Q: What is the target?

A: It is a head decoration protein from Alphaproteobacteria, and the binder is a nanobody. All structures and binding effects here are computed by a prediction model, not measured in a laboratory.

Q: Here is the target sequence: MGIVFQEGRHAGEFLVSEGNGNIARETGTIKAGVGHLEAGAVLGQITADKTFVPVNPDATDGSQTAKAILFAGVNATTTAQRATLMVRLCEVNAEALVWPSGTTGAEIAAALAQLADHFIIAR

And the starting nanobody: QVQLQESGGGLVQAGGSLRLSCAGSGRSLSTYLMAWFRQAPGKEREFVSSISKGGGTTVYRDSVKGRFTIARDNAANAVYLQMNSLKPEDTAVYYCAAIDIPGFRVYWGQGTQVTVSS

This is the structural model for those sequences.
């Protein structure tokens, strides 16, 4: 029997620690059309509509600035999705974060500094 | 172990101001990230503002930006929240939190009531 199972990233597997008392997470809206996003995806926020998309360092719409990390995978291919986001006061495993294809080491370092401004600390 | 004591809450009319204080004892607050949270009746506790150990980075909930200012005075072992242009929706118990990094262990104060009347 040749059944092959592939598992995606598990919810929150990137988390090292978070402040207790439900202080690190918020619900946000993932923009329709961004496709499948994995747990650990680093996100920016579009200023005009406050939706979240994969961080895009070349953008000018607000999504160029890293602001959140996706807690659990979502499929936003056709419709916007409500999702749990890490938005502050946590430590994360830098190696478990998910970046858009082609993101450079310099862009990663800048995004990690942006996350640190909200006390999301990569280790 | 650090202990936190809030003060400065009370009743104030809409448009008014209050300054909350959070006094630390047992340990210096200088080693903690400091934050304010608030909880209204029937709601979950929500983030208000935070300030880094050195004071160089502050974060605010969007609904309080421009009205609230967090500050720390490590020599006085205290953290403050200046609240201006208060609105009825700011009515809540305000909690001071000291957050230890790494590990993000949180030490809470007892809370101080802020009531904003229209």
């Amino acid at each position: 029997m040749g059944i092959v199972f592939q598992e995606g990233r598990h919810a929150g597997e990137f988390l090292v620690s978070e402040g207790n008392g439900n202080i690190a997470r918020e619900t946000g809206t993932i923009k329709a059309g961004v496709g499948h996003l994995e747990a650990g995806a680093v996100l920016g926020q579009i200023t005009a509509d406050k939706t979240f998309v994969p961080v895009n360092p070349d953008a000018t719409d607000g999504s160029q600035t890293a602001k959140a990390i996706l807690f659990a995978g979502v499929n936003a291919t056709t419709t916007a999705q409500r999702a749990t986001l890490m938005v502050r006061l946590c430590e994360v495993n830098a190696e478990a974060l998910v970046w858009p294809s082609g993101t450079t080491g310099a862009e990663i370092a800048a995004a990690l500094a942006q996350l640190a401004d909200h006390f999301i600390i990569a280790r | 172990q650090v202990q936190l004591q809030e003060s400065g809450g009370g009743l104030v009319q809409a448009g008014g101001s209050l300054r909350l204080s959070c006094a630390g004892s047992g340990r210096s607050l200088s080693t903690y990230l400091m934050a304010w949270f608030r909880q209204a009746p029937g709601k979950e506790r929500e983030f208000v503002s935070s300030i880094s150990k050195g004071g160089g980075t502050t974060v605010y909930r969007d609904s309080v930006k421009g009205r609230f200012t967090i500050a720390r005075d490590n020599a006085a072992n205290a953290v403050y929240l200046q609240m201006n242009s208060l609105k009825p929706e700011d009515t809540a118990v305000y909690y001071c939190a000291a957050i230890d990094i790494p590990g993000f262990r949180v030490y809470w104060g007892q809370g101080t009531q802020v009531t904003v009347s229209s």

Where do they meet?

A: The site includes the target's hydrophobic loop residues Ile23, Leu89 and Phe119, with Glu18 and Glu91 on strands and His118 in a helix. Numbering runs sequentially along each chain, without an antibody scheme.

Q: The first mutant is V59N/I99V/G103A. In the binder's CDR2, Val59 rests against target His118 and Phe119. In CDR3, Ile99 meets target Leu89, and the Gly103 backbone hydrogen-bonds to target Glu91. Is this predicted to improve on the start?

A: Yes, and it becomes the running best. Asn59 hydrogen-bonds to target His118 and the Asp117 backbone, Val99 only grazes Leu89, and Ala103 has no lasting contact. Binder Ile101 gains contact with Phe119 as binder Ser50 loses it. The new hydrogen bonds may outweigh the losses, but no substitution can be credited alone.

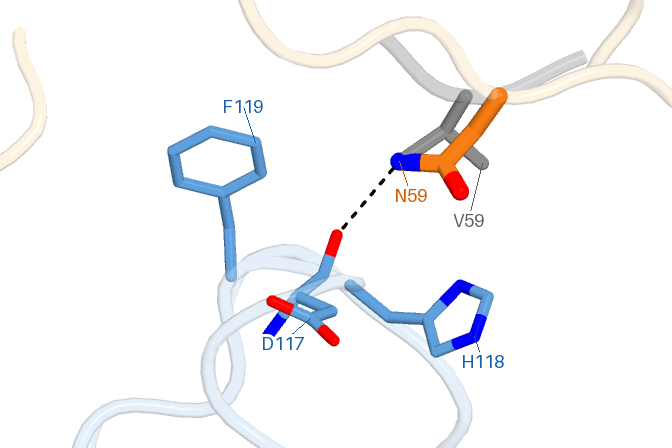
V59N beside target Asp117, His118 and Phe119, with the old side chain gray, the new one orange and target residues blue. Throughout, dashed lines are the polar contacts of just the one model drawn; some don't hold up in repeat predictions, and the text doesn't count them.

Q: Binder Leu33, in CDR1, touches target Leu89 and Phe119, Ser52 in CDR2 also meets Phe119, and Asn59 has those hydrogen bonds. Is the binder improved by L33I/S52D/N59V?

A: It appears not; predicted binding worsens. Ile33 and Asp52 both touch Phe119, but position 33 loses Leu89, and Val59 meets His118 without either hydrogen bond. Those losses, or a charge beside an aromatic ring, could be responsible.

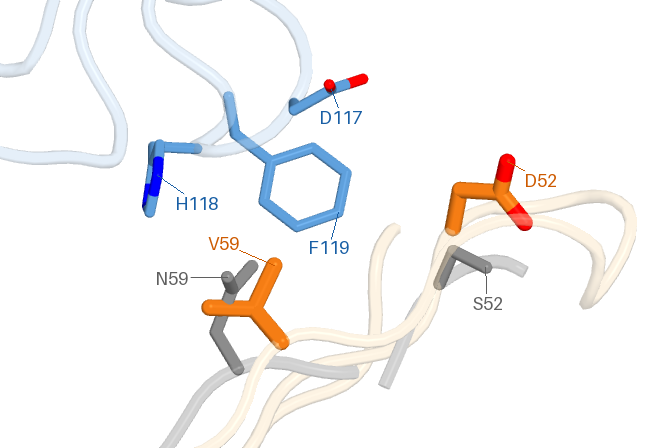
N59V and S52D near target Asp117, His118 and Phe119.

Q: Binder Leu33 spans target Leu89 and Phe119, binder Asp100 has no stable contact, and binder Ile101 leans on Phe119. With L33W/D100K/I101S, would the complex be more or less stable?

A: More stable, by prediction, so all three carry forward. Trp33 covers target Leu89, His118 and Phe119 and hydrogen-bonds to the Asp117 backbone, while Lys100 and Ser101 only skim the target. Binder Thr57 gains a hydrogen bond to Asp117, Asn59 trades its bond to that residue for packing against His118, and Val106 leaves target Gly19 and Asn20. Tryptophan's broad ring and NH donor plausibly suit this patch, though this mutant does not isolate it.

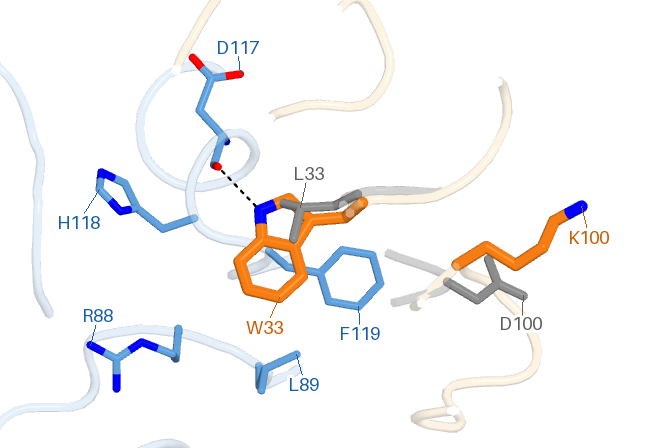
L33W and D100K near target Leu89, Asp117, His118 and Phe119, with the old binder laid onto the new pose.

Q: In CDR3, Ser101 brushes target Glu91, Phe119 and Ile121, and Pro102 grazes Glu91. Binder Phe104 lies against target Glu18, Gly19, Leu89, Cys90, Glu91 and Phe119. Does S101L/P102R/F104L hold on more tightly?

A: Seemingly not; its modelled grip loosens. Leu101 settles against Phe119 and Ile121, Arg102 finds no steady partner, and Leu104 keeps most of the old contacts, exchanging Glu91 for target Ser17. Losing the aromatic ring or the proline's rigidity may be the cost.

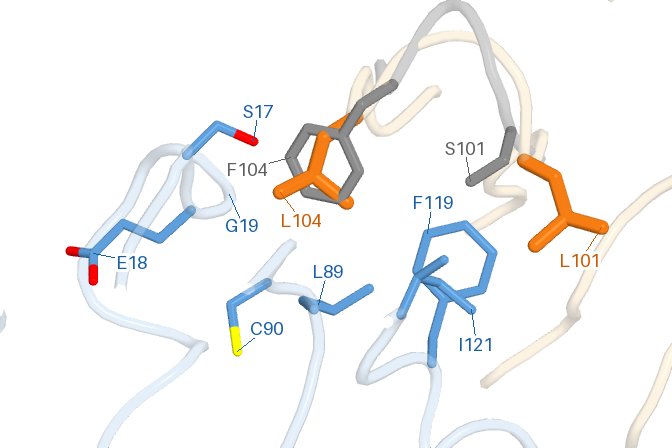
F104L and S101L among target Ser17, Glu18, Leu89, Phe119 and Ile121.

Q: Binder Thr57, in CDR2, touches and hydrogen-bonds to target Asp117. Quick check on T57E: gain, loss, or wash?

A: A predicted loss. Glu57 still touches Asp117, but the hydrogen bond gives way to two neighboring negative charges, which probably repel. Binder Lys65 also ends up near the like-charged target Lys50.

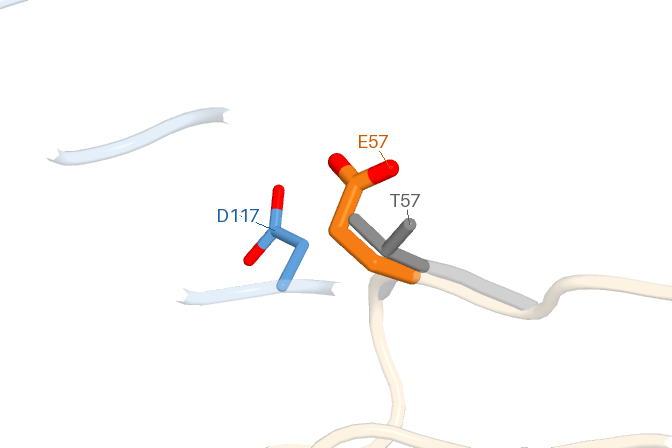
T57E beside target Asp117.

Q: Binder Trp33 covers target Leu89, His118 and Phe119 and bonds to the Asp117 backbone. Is W33Y predicted to improve on the running best?

A: No, it is a step backward. Tyr33 keeps Leu89 and Phe119 but loses His118 and the backbone bond. Binder Thr57 also loses its bond to Asp117, although Asn59 regains one. An aromatic ring alone seems insufficient without tryptophan's shape and donor placement.

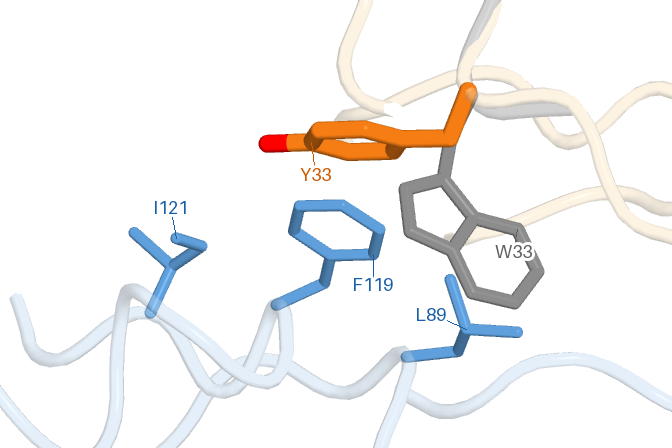
W33Y near target Leu89, Phe119 and Ile121, with the old binder laid onto the new pose.

Q: Binder Lys100 only skims target Phe119. Is the binder improved by reverting it with K100D?

A: It appears not; computed binding weakens. Asp100 skims Phe119 too, so the contacts offer no explanation. A negative charge may be unwelcome at a site with several acidic residues.

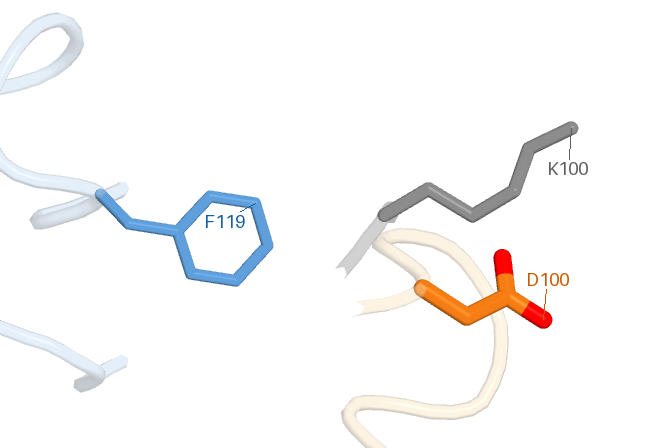
K100D beside target Phe119.

Q: Binder Trp33 spans the target's Leu89, His118 and Phe119 patch and, like Thr57, bonds to target Asp117, while Ser101 makes only glancing contacts. Would W33I/T57S/S101G make the complex more or less stable?

A: Less stable, in the model. Ile33 retains only Phe119, Ser57 hardly reaches Asp117, and Gly101 has no persistent contact. Binder Asn59 also slips off His118, and Val99 off Phe119. New contacts elsewhere apparently cannot replace the lost packing and hydrogen bonds.

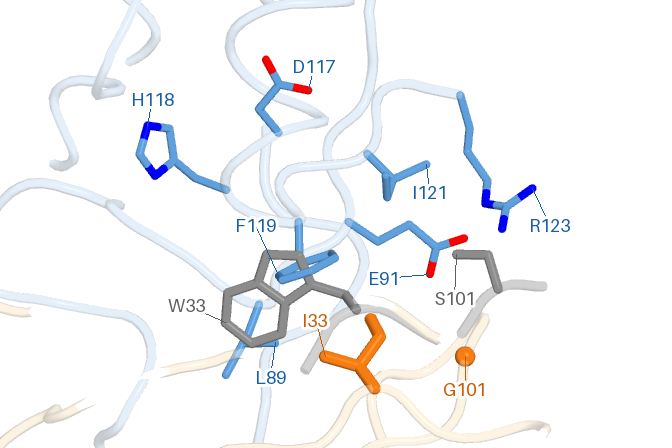
W33I and S101G near target Leu89, Glu91, Asp117, His118 and Phe119.

Q: Binder Ser101 sits just within reach of target Glu91, Phe119 and Ile121. Does S101Y grip the target more tightly?

A: Seemingly not; its predicted hold loosens. Tyr101 packs against all three and hydrogen-bonds to Glu91. However, binder Trp33 and Thr57 lose their bonds to target Asp117, and Trp33 leaves His118. The larger residue may gain its local contacts at the expense of more useful ones.

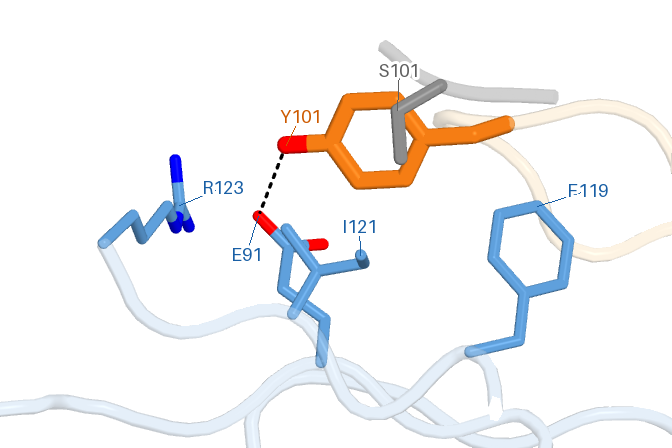
S101Y beside target Glu91, Phe119, Ile121 and Arg123.

Q: What about T57R, replacing the binder threonine that hydrogen-bonds to target Asp117: gain, loss, or wash?

A: A computed loss, even though Arg57 forms a salt bridge with Asp117. Binder Trp33 loses its backbone bond there as Asn59 gains one, and Phe104 leaves target Glu18 and Gly19. Since both glutamate and arginine fare worse, compact size probably matters more here than charge.

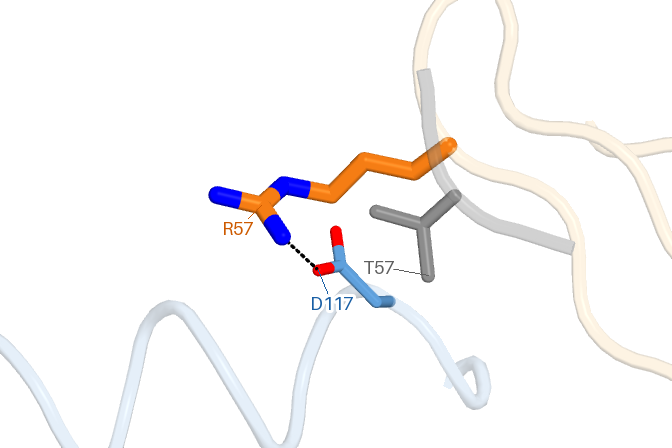
T57R beside target Asp117.

Q: Binder Ser52 grazes target Asp117, binder Asn59 rests on target His118, and Ser101 has its light contacts. Is S52G/N59D/S101G predicted to be an improvement?

A: No, it is a large step backward. Asp59 touches and hydrogen-bonds to His118, Gly52 has no steady contact, and Gly101 just brushes target Phe119. These contacts do not explain so large a drop. Floppier loops, or an added negative charge near Asp117, might.

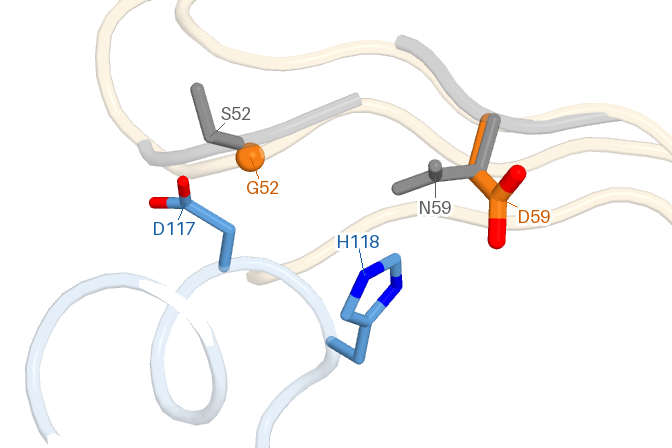
N59D and S52G near target Asp117 and His118.

Q: Binder Gly55, in CDR2, makes no lasting contact with the target. Is the binder improved by G55S?

A: It appears so; predicted binding improves, and this mutant becomes the running best. Ser55 makes no lasting contact either, so the interface gives no direct reason. Serine is less flexible than glycine and may steady the loop carrying Thr57.

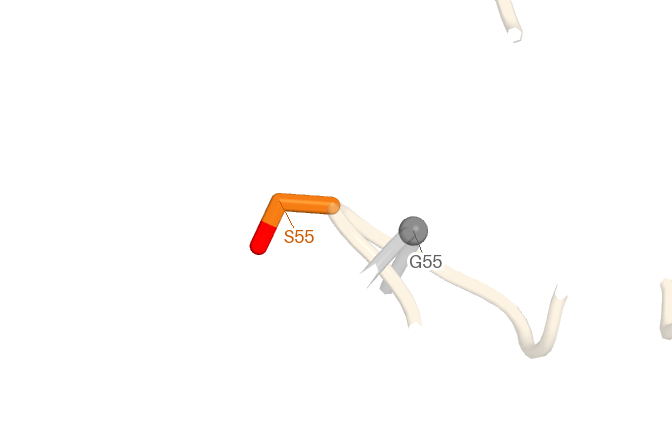
G55S, with no target residue close enough to be drawn.

Q: Binder Ser50, also in CDR2, scarcely reaches target Asp117. If S50L went in, would the complex be more or less stable?

A: Far less stable, by prediction. Leu50 only brushes target His118 and Phe119. Meanwhile, binder Trp33 loses target Leu89 and its bond to Asp117, and Thr57 stops packing against Asp117. The added bulk probably crowds the tryptophan out of position.

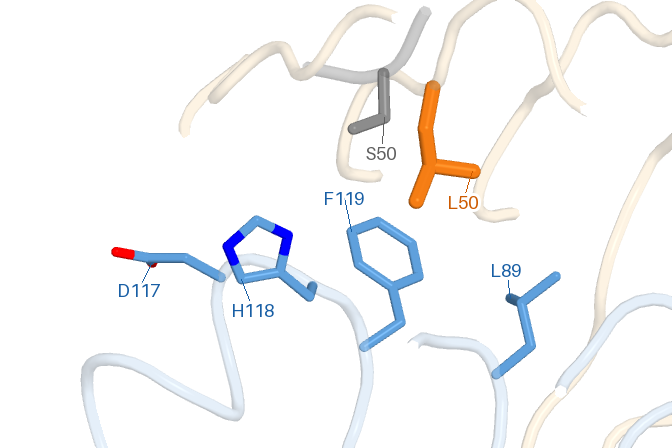
S50L near target Leu89, Asp117, His118 and Phe119.

Q: Binder Trp33 still engages target Leu89, Asp117, His118 and Phe119. Does the reversion W33L hold on more tightly?

A: Seemingly not; its modelled grip loosens greatly. Leu33 touches only Phe119, and the pose shifts. Binder Phe37, Thr57 and Asn59 lose their packing against target Arg88, Asp117 and His118, respectively. This single substitution suggests that tryptophan helps seat the whole nanobody.

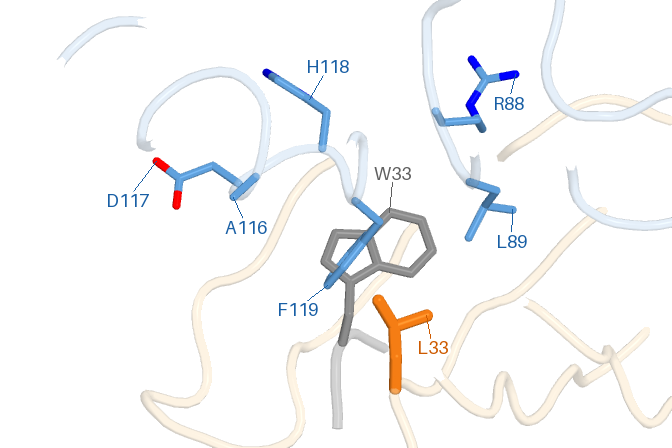
W33L near target Arg88, Leu89, Asp117, His118 and Phe119.

Q: In the running best, Ser101 lightly touches target Phe119 and Ile121. Quick check on S101N: gain, loss, or wash?

A: A predicted loss. Asn101 only grazes target Glu91 and Phe119, while binder Phe104 loses target Glu18 and Gly19, and binder Phe37 loses target Leu89. As with tyrosine, a change here seems to disturb packing elsewhere.

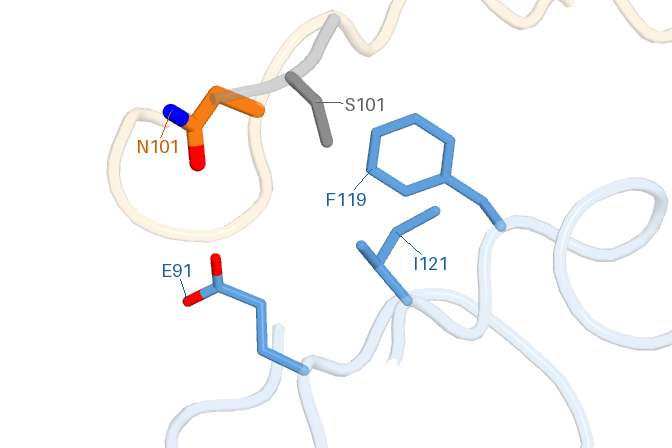
S101N beside target Glu91, Phe119 and Ile121.

Q: Binder Val99 meets target Leu89 and Phe119, and Lys100 skims the latter. Binder Phe104 lies across both, plus target Ser17, Glu18, Gly19 and Glu91. Is V99A/K100R/F104L predicted to improve on the running best?

A: No, it is a step backward. Ala99 keeps only Phe119, Arg100 still skims it, and Leu104 has no stable contact at all. Reduced hydrophobic packing is the likely cause. Both mutants containing F104L fare worse, though neither tests it alone.

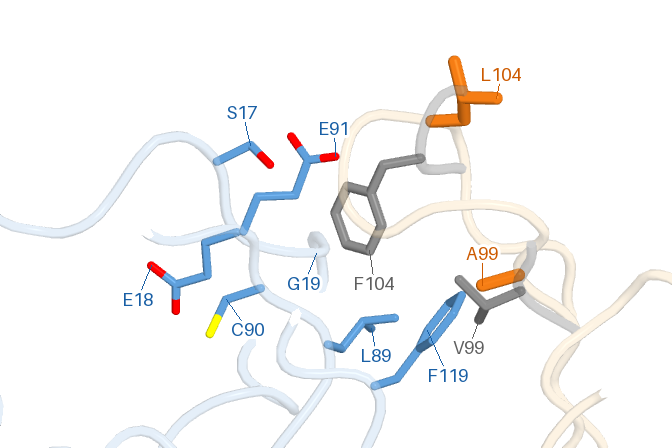
F104L and V99A among target Glu18, Gly19, Leu89, Glu91 and Phe119.

Q: Which design is best overall?

A: The one carrying L33W/G55S/V59N/I99V/D100K/I101S/G103A. It is predicted to bind far better than the start, and its interface is modelled with confidence.

Its sequence is: QVQLQESGGGLVQAGGSLRLSCAGSGRSLSTYWMAWFRQAPGKEREFVSSISKGSGTTNYRDSVKGRFTIARDNAANAVYLQMNSLKPEDTAVYYCAAVKSPAFRVYWGQGTQVTVSS

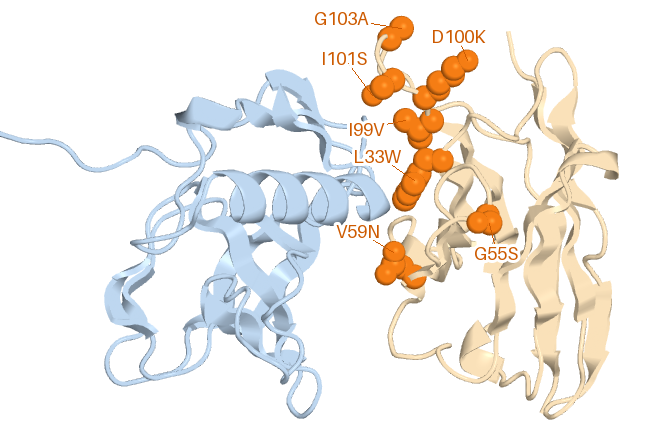
The whole final complex, with the target pale blue, the binder pale orange and side chains that differ from the start as orange spheres.

Q: What does this target want from a binder?

A: The predictions favor hydrophobic cover over target Leu89 and Phe119, together with hydrogen bonds to target Asp117. Binder Trp33 supplies both and has the clearest support. A compact, polar Thr57 adds another bond to Asp117, and Asn59 rests against target His118. Binder Val99 and the aromatic Phe104 complete the cover, although positions 59, 99 and 104 are changed only in combinations.

The binder's framework contributes contacts too, none of them tested by substitution. Its Phe37, Phe47 and Trp108 together meet target Ile23, Arg88 and Leu89, its Glu44 hydrogen-bonds to target Asn22, and its Asp62 forms a salt bridge with target Lys50.

Elsewhere in the binder, the predictions favor serine at 50, 55 and 101, and lysine over aspartate at 100. They disfavor smaller residues at 33, long charged ones at 57, and added bulk at 50 or 101. Even a new salt bridge or hydrogen bond brings no predicted benefit in these mutants when Trp33 loses its bond to the target's backbone.